Minibinder mutants against transcription elongation factor GreAB

The site on this GreAB protein, from a Verrucomicrobiales bacterium, mixes acidic and aliphatic side chains across a set of strands, bordered by glycine-containing loops. A binder has to cover the nonpolar patches without stranding the neighbouring carboxylates away from water or a polar partner. Every structure and binding effect described here comes from computation, and none from measurement.

Target sequence: MDKQDIFQQVLTRLQDQCSTMLQAAQSSHDAATGSESKSEGKYDTRGLEASYLASAQAEQYENLKQAIHNLNGFIVSNGDEISHVQPGNIVEVESGGYIQHYFLLPSGGGVSLDYEGQDIVTVTPDTPVYQAILGCDKGDLVEEQDLLILDIL

Starting binder, 92 residues: SQEIMRKIRKVFALMYKEFNRALAARGPQTDDLAEIIEEAFQAGLRRVGITEGEFQRMFDSLPPQQQAVVRYRAEKIYDIMMEKVARDRRAQ

A model of the two together, with the target as the first chain:
Amino acid sequence: MDKQDIFQQVLTRLQDQCSTMLQAAQSSHDAATGSESKSEGKYDTRGLEASYLASAQAEQYENLKQAIHNLNGFIVSNGDEISHVQPGNIVEVESGGYIQHYFLLPSGGGVSLDYEGQDIVTVTPDTPVYQAILGCDKGDLVEEQDLLILDIL
Amino acid sequence: SQEIMRKIRKVFALMYKEFNRALAARGPQTDDLAEIIEEAFQAGLRRVGITEGEFQRMFDSLPPQQQAVVRYRAEKIYDIMMEKVARDRRAQ
């Protein structure tokens, strides 16, 4: 498993999402401020709804930009002496009868990848699974998350 | 089937803990690794409260995909044990 390649795929997925959100935010803004949003009735809320969506989408866009910025400054090491789960590790677990990989990152959580047939999902410090597995060793049973640590990469 | 997987998972986790205890007691240079692993497995079964026969029936009742996960887990736990032995031997 090539951890640097996986990290780059995460960045690419986030950058693609960022581009999609920018286009969506621009489209909602245009709908909210365009002449086509003119009221057709006394209580027509279509212009207000479009304005709210544009604002929410713009906030999501800015949050995603910040997440990408934080990841660009993050160093993903191929450390040879991994004794316990640390930020930047990919943690292989068994839970619910299937194998999952958690990529512990400072930002950009919730990105799902299929890498060479392996399920990988990014998690951040504000998620319960990240907090529960941080500091664990290979072979640990994490009962609160019903998972077994199989490998730390 | 989720309860079966949970019990089997716990057997392996407890087996690893018992392996570490036995390895520490006998020292990393021991020739008895297969014996320690078997004893650790039996200790894991006892602590979960199931017999080896019950464990086998539980495993046999799993769909093939879940049996494959259990076998993969067993391989990873064995690898972790061997890595531990190798590291402890280097520290001697």
């Amino acid at each position: 498993m090539d951890k640097q390649d996986i990290f780059q795929q995460v960045l690419t997925r986030l950058q693609d999402q960022c581009s999609t959100m920018l286009q969506a935010a621009q489209s909602s803004h245009d709908a909210a401020t365009g002449s086509e949003s003119k009221s057709e009735g006394k209580y027509d809320t279509r212009g207000l709804e479009a304005s709210y969506l544009a604002s929410a989408q713009a906030e999501q866009y800015e949050n995603l930009k910040q997440a990408i910025h934080n990841l660009n400054g993050f160093i993903v090491s191929n450390g040879d002496e991994i004794s316990h789960v640390q930020p930047g590790n990919i943690v292989e677990v068994e839970s619910g009868g299937y194998i999952q990989h958690y990529f512990l990152l400072p930002s950009g959580g919730g990105v799902s990848l299929d890498y060479e047939g392996q399920d990988i999902v990014t998690v951040t410090p504000d998620t319960p699974v990240y907090q529960a597995i941080l500091g664990c060793d290979k072979g640990d049973l994490v009962e609160e998350q019903d998972l077994l640590i199989l490998d730390i990469l | 089937s989720q309860e079966i997987m949970r019990k089997i998972r716990k057997v392996f986790a407890l087996m690893y803990k018992e392996f570490n205890r036995a390895l520490a007691a006998r020292g990393p240079q021991t020739d008895d690794l297969a014996e320690i692993i078997e004893e650790a497995f039996q200790a894991g079964l006892r602590r979960v409260g199931i017999t080896e026969g019950e464990f086998q029936r539980m495993f046999d009742s799993l769909p093939p995909q879940q049996q494959a996960v259990v076998r993969y887990r067993a391989e990873k736990i064995y690898d972790i044990m061997m890595e531990k032995v190798a590291r402890d031997r280097r520290a001697q």

The binder meets the target through helices 1 and 4. Each mutant is built on and compared with the baseline, the best design so far, which is initially the starting sequence.

1. K76Q changes a helix 4 lysine that forms salt bridges with target E92 and D151 and lies against L150. The mutant is a poorer predicted binder and is set aside. Its position on the target is uncertain, so Q76 has no contacts to assign. The starting design may depend on this positive charge to settle into place.

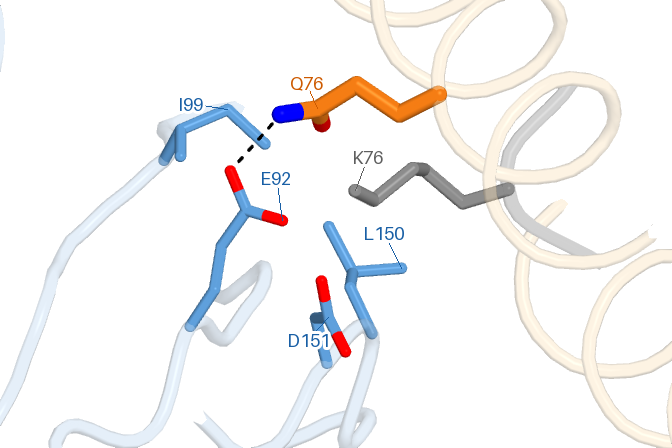
K76Q near target E92, I99, L150 and D151, with the old side chain gray, the new one orange and target residues blue. Only one of the repeated predictions is pictured each time, with dashes for its possible hydrogen bonds; the description keeps to bonds found in a majority of the models.

2. R9I replaces a helix 1 arginine that pairs with target E94 and D146 while running along L141, L147 and L148. This is predicted to be damaging, and no reliable binding mode emerges. Isoleucine could suit the leucines but offers the acids nothing, a loss that may matter in this background.

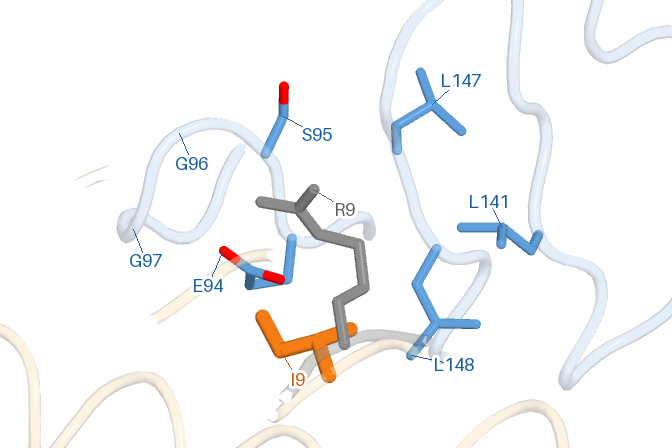
R9I overlaid on the baseline pose, with target E94, L141, L147 and L148.

3. Y16R/Y72D alters both contacting helices. Binder Y16 rests on target G139, while Y72 hydrogen-bonds to E92 and covers I99 and L150. The modelled interface deteriorates, leaving the docking unresolved. An aspartate beside E92 could be repelled, but this mutant cannot separate the effects of its mutations.

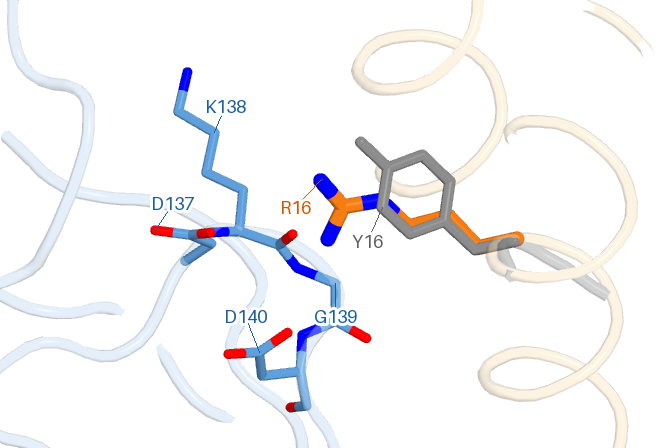
Y16R overlaid on the baseline pose, beside target D137, K138, G139 and D140.

4. K76D reverses the charge of the lysine bridging target E92 and D151. The reversal is predicted to be harmful, and the binder finds no dependable placement. A short acidic side chain would plausibly repel those carboxylates and cover less of L150.

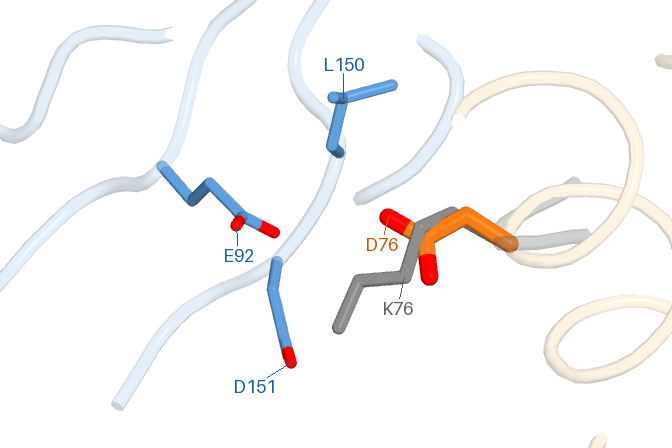
K76D overlaid on the baseline pose, with target E92, L150 and D151.

5. V69H puts an imidazole on helix 4, where valine sits against target E94 and G97. The result is a poorer predicted binder whose orientation is uncertain. Glycine lets a helix approach closely, so the larger, more polar ring may fit badly there.

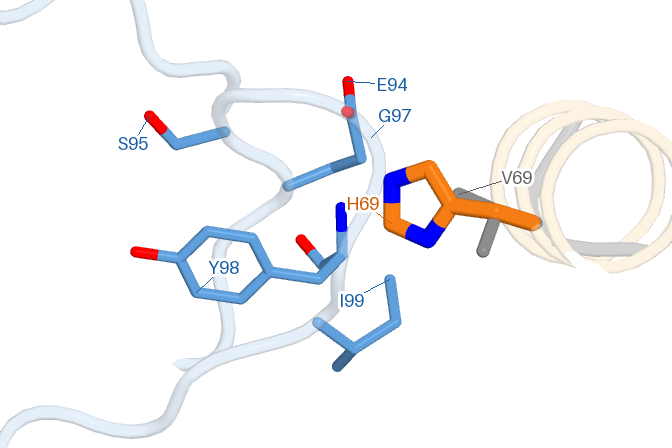
V69H overlaid on the baseline pose, near target E94, G97 and I99.

6. K76E swaps the lysine facing target E92, L150 and D151 for the longer of the acidic residues. Again the modelled interface deteriorates, with no trustworthy arrangement of the chains. Extra reach does not rescue a negative charge here, consistent with repulsion.

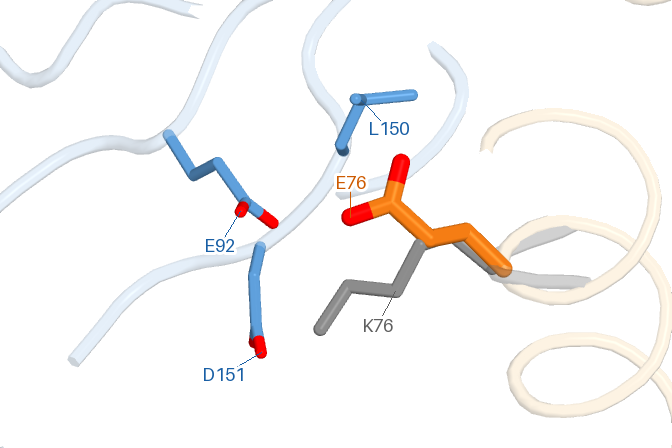
K76E overlaid on the baseline pose, with target E92, L150 and D151.

7. Q66T changes a helix 4 glutamine that has no persistent contact with the target. It is predicted to be damaging and also leaves the complex poorly defined. The contacts do not explain this. Every mutant so far has lost a clear binding mode, so the starting design may simply be easy to unsettle.

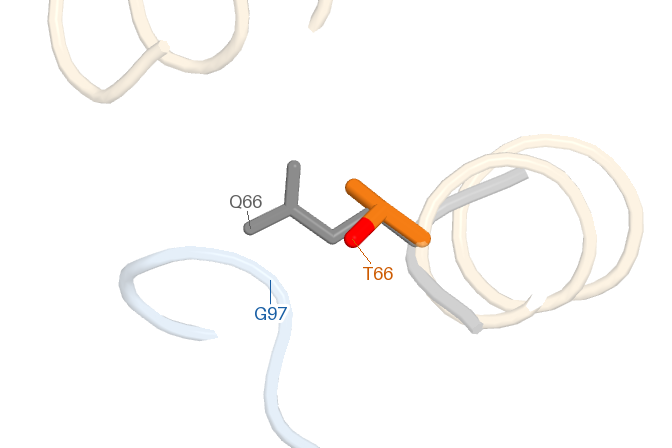
Q66T, with target G97 nearby.

8. A25E adds an acid on helix 1, at an alanine that makes no lasting contact with the target. The mutation is predicted to be advantageous and joins the baseline. E25 also stays clear of the target, so any effect is presumably indirect, perhaps through the binder's own fold.

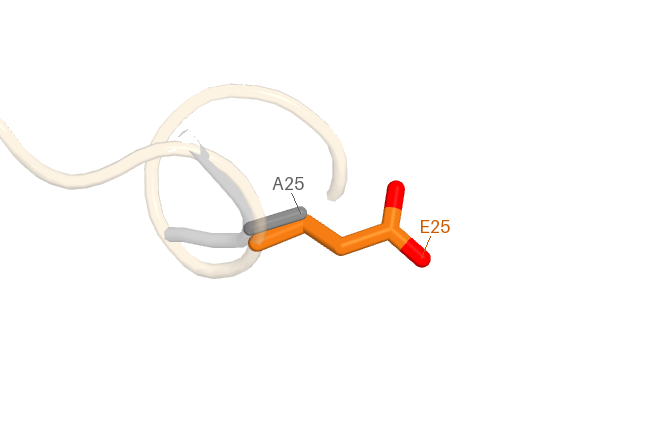
A25E, with no target residue close enough to draw.

9. R73W/K76Y installs aromatic rings on neighbouring turns of helix 4. Binder R73 pairs with target E94 and lies on L148, while K76 engages E92, L150 and D151. Predicted binding is far poorer, with no credible docking, and the baseline stands. Crowding and the combined loss of positive charge could each contribute; neither mutation is tested alone.

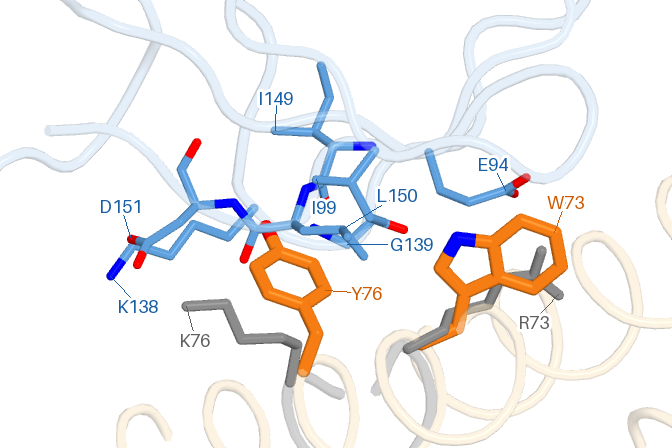
R73W/K76Y overlaid on the baseline pose, with target E94, I99, K138, L150 and D151.

10. Y16R, now alone, replaces the helix 1 tyrosine resting on target G139. The modelled interface improves greatly, and this mutant becomes the baseline. R16 still lies against G139, but also hydrogen-bonds to its backbone and forms a salt bridge with D140. A flexible polar side chain seems to suit this edge better than a ring. That casts suspicion on Y72D in mutant 3, although that design also lacked E25.

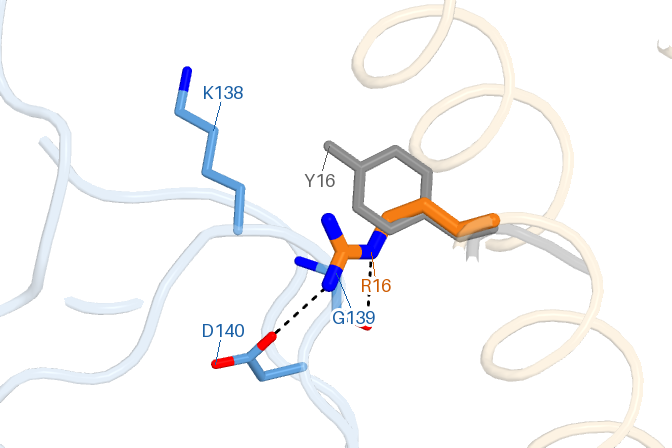
Y16R beside target K138, G139 and D140.

11. Y72V shrinks the helix 4 tyrosine that hydrogen-bonds to target E92 and spreads over I99 and L150. This is predicted to be severely damaging and is dropped. V72 only grazes I99. Hydrophobicity alone is evidently insufficient: the position probably needs the reach of the ring, its hydroxyl, or both.

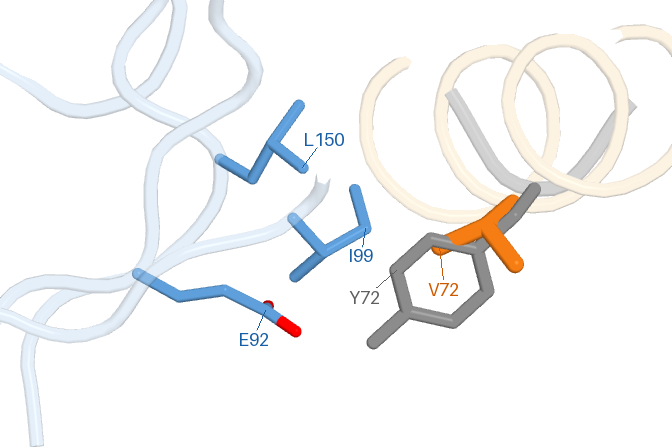
Y72V with target E92, I99 and L150.

12. R16N/R73T removes the arginine engaging target G139 and D140 together with the one contacting E94 and L148. The double mutant is a better predicted binder, and both mutations are carried forward. N16 just brushes K138 and G139, and T73 lightly contacts E94, I99, L148 and L150. Elsewhere, binder I80 gains packing against target L150, while V69 loses it against E94. A smaller residue at 73 may let helix 4 settle onto the leucines, but this comparison cannot assign the credit.

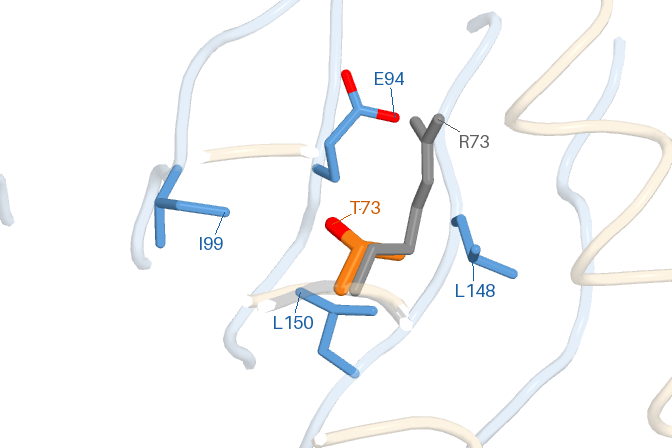
R73T with target E94, I99, L148 and L150.

13. R6A trims a helix 1 arginine that makes only glancing contact with target D146. The change is predicted to be harmless but brings no gain, so R6 stays. A6 is similarly peripheral, and binder K10 now rests on target L141. The arginine apparently contributes little despite the nearby acid.

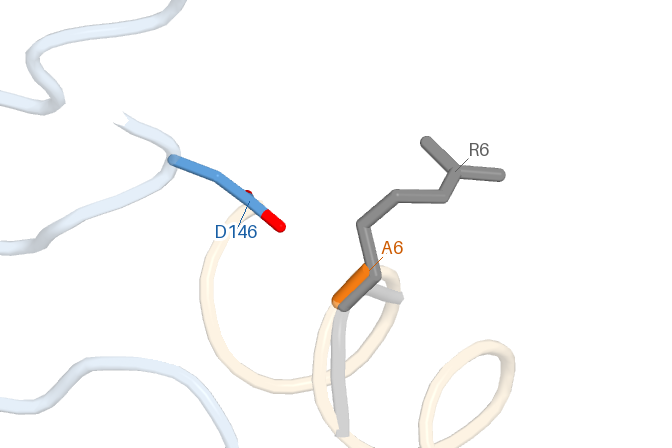
R6A near target D146.

14. K76L puts a hydrocarbon in place of the lysine that bridges target E92 and D151 and lies on L150. It is predicted to be tolerated, and the baseline is unchanged. L76 keeps the L150 contact without the salt bridges, while binder Y72 loses its own packing on L150. Nonpolar contact seems sufficient at 76 in this background.

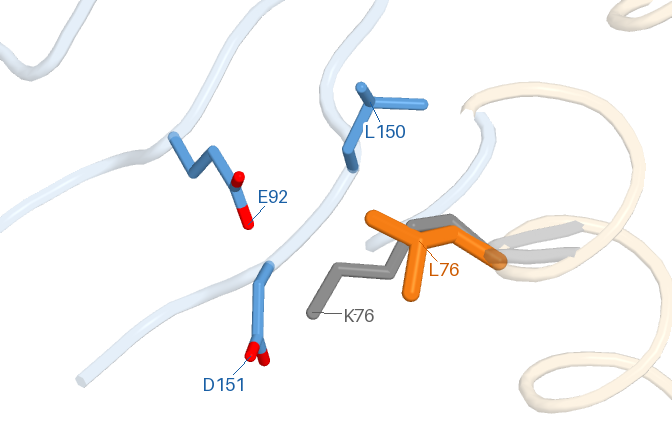
K76L with target E92, L150 and D151.

15. R9V shortens the arginine spanning target E94, D146 and the nearby leucines. Predicted binding is about the same, and R9 is retained. V9 sits against E94 and L148, the salt bridges disappear, and binder Q2 loses its hydrogen bond to the target G96 backbone. The contrast with R9I may reflect a sturdier baseline, though valine's smaller size could also matter.

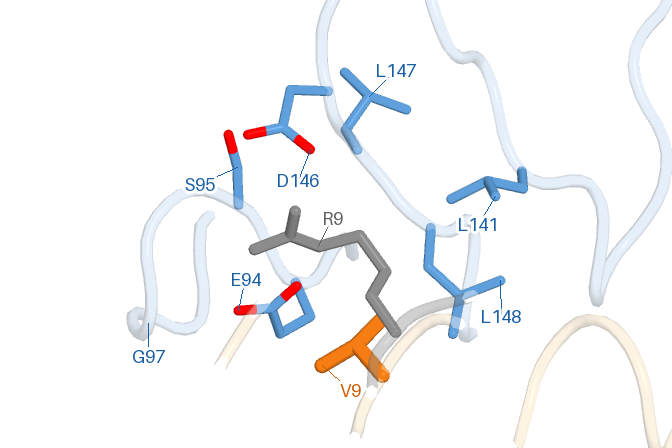
R9V with target E94, L141, D146, L147 and L148.

16. N16R restores arginine where asparagine skims target K138 and G139. The modelled interface neither improves nor deteriorates appreciably, so N16 stays. R16 hydrogen-bonds to the K138 backbone, lies on G139 and regains the D140 salt bridge, all without a net benefit. This mutant differs from mutant 10 only by R73T, which points to threonine as the source of the gain in mutant 12. It also suggests that removing Y16 mattered more than adding a charge.

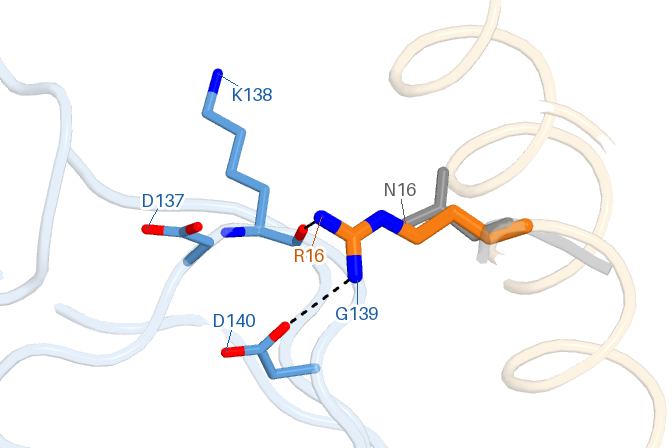
N16R beside target D137, K138, G139 and D140.

17. K76Q repeats the first mutation on the current baseline, where lysine still contacts target E92, L150 and D151. This time it is predicted to be harmless, though without an advantage, and K76 is kept. Q76 lies against L150 and makes no salt bridge. The same mutation thus fares differently in different backgrounds, probably because the rest of the interface now holds without this charge.

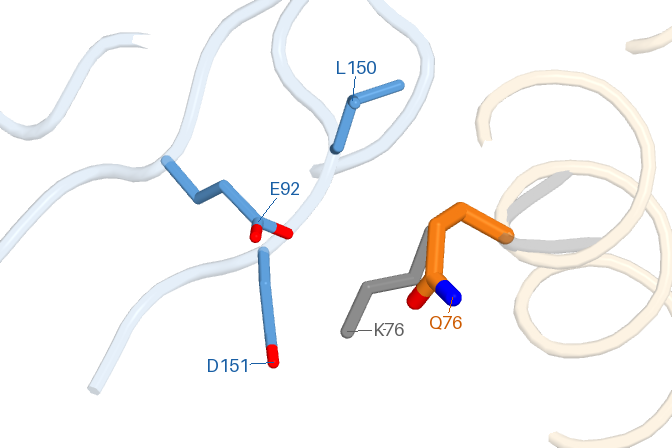
K76Q with target E92, L150 and D151.

The best design overall is mutant 12, which carries Y16N/A25E/R73T relative to the start. It is a far better predicted binder, with a confidently modelled interface.

Final binder: SQEIMRKIRKVFALMNKEFNRALAERGPQTDDLAEIIEEAFQAGLRRVGITEGEFQRMFDSLPPQQQAVVRYTAEKIYDIMMEKVARDRRAQ

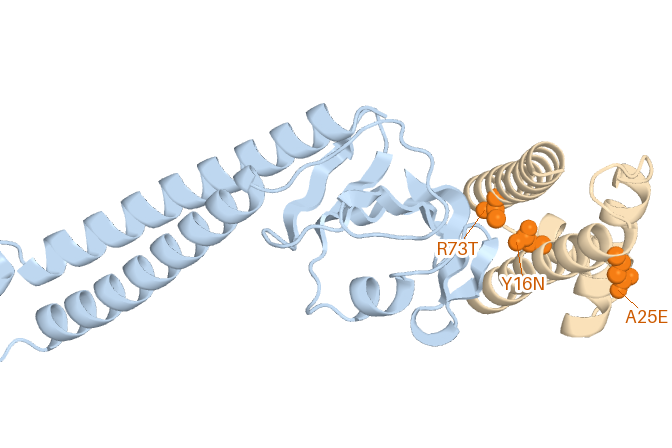
The final complex, with the target pale blue, the binder pale orange and side chains that differ from the start as orange spheres.

The predictions favor a helix 4 that covers target I99, L148 and L150. Binder Y72 is the clearest requirement, combining a broad nonpolar face with a hydrogen bond to E92. Around it, V69 lies on G97 and I99, I77 on L148, and I80 on L150 and K138. Compact side chains appear preferable nearby: valine over histidine at 69, and threonine over arginine at 73. Farther along, binder E83 and R90 pair with target K138 and E81, although those positions are untested.

On helix 1, binder Q2 and M5 meet the target's G96 and G97, A13 covers L141, and R9 spans the leucines and nearby acids. Position 16 favors a polar residue, asparagine or arginine, over tyrosine, and glutamate is preferred at 25 for reasons the contacts do not reveal. The salt bridges from 9 and 76 seem to support the starting design, but in the final background valine is tolerated at 9, and leucine or glutamine at 76. The predictions argue against shrinking Y72, placing an acid at 76, or putting aromatic rings at 73 and 76 together.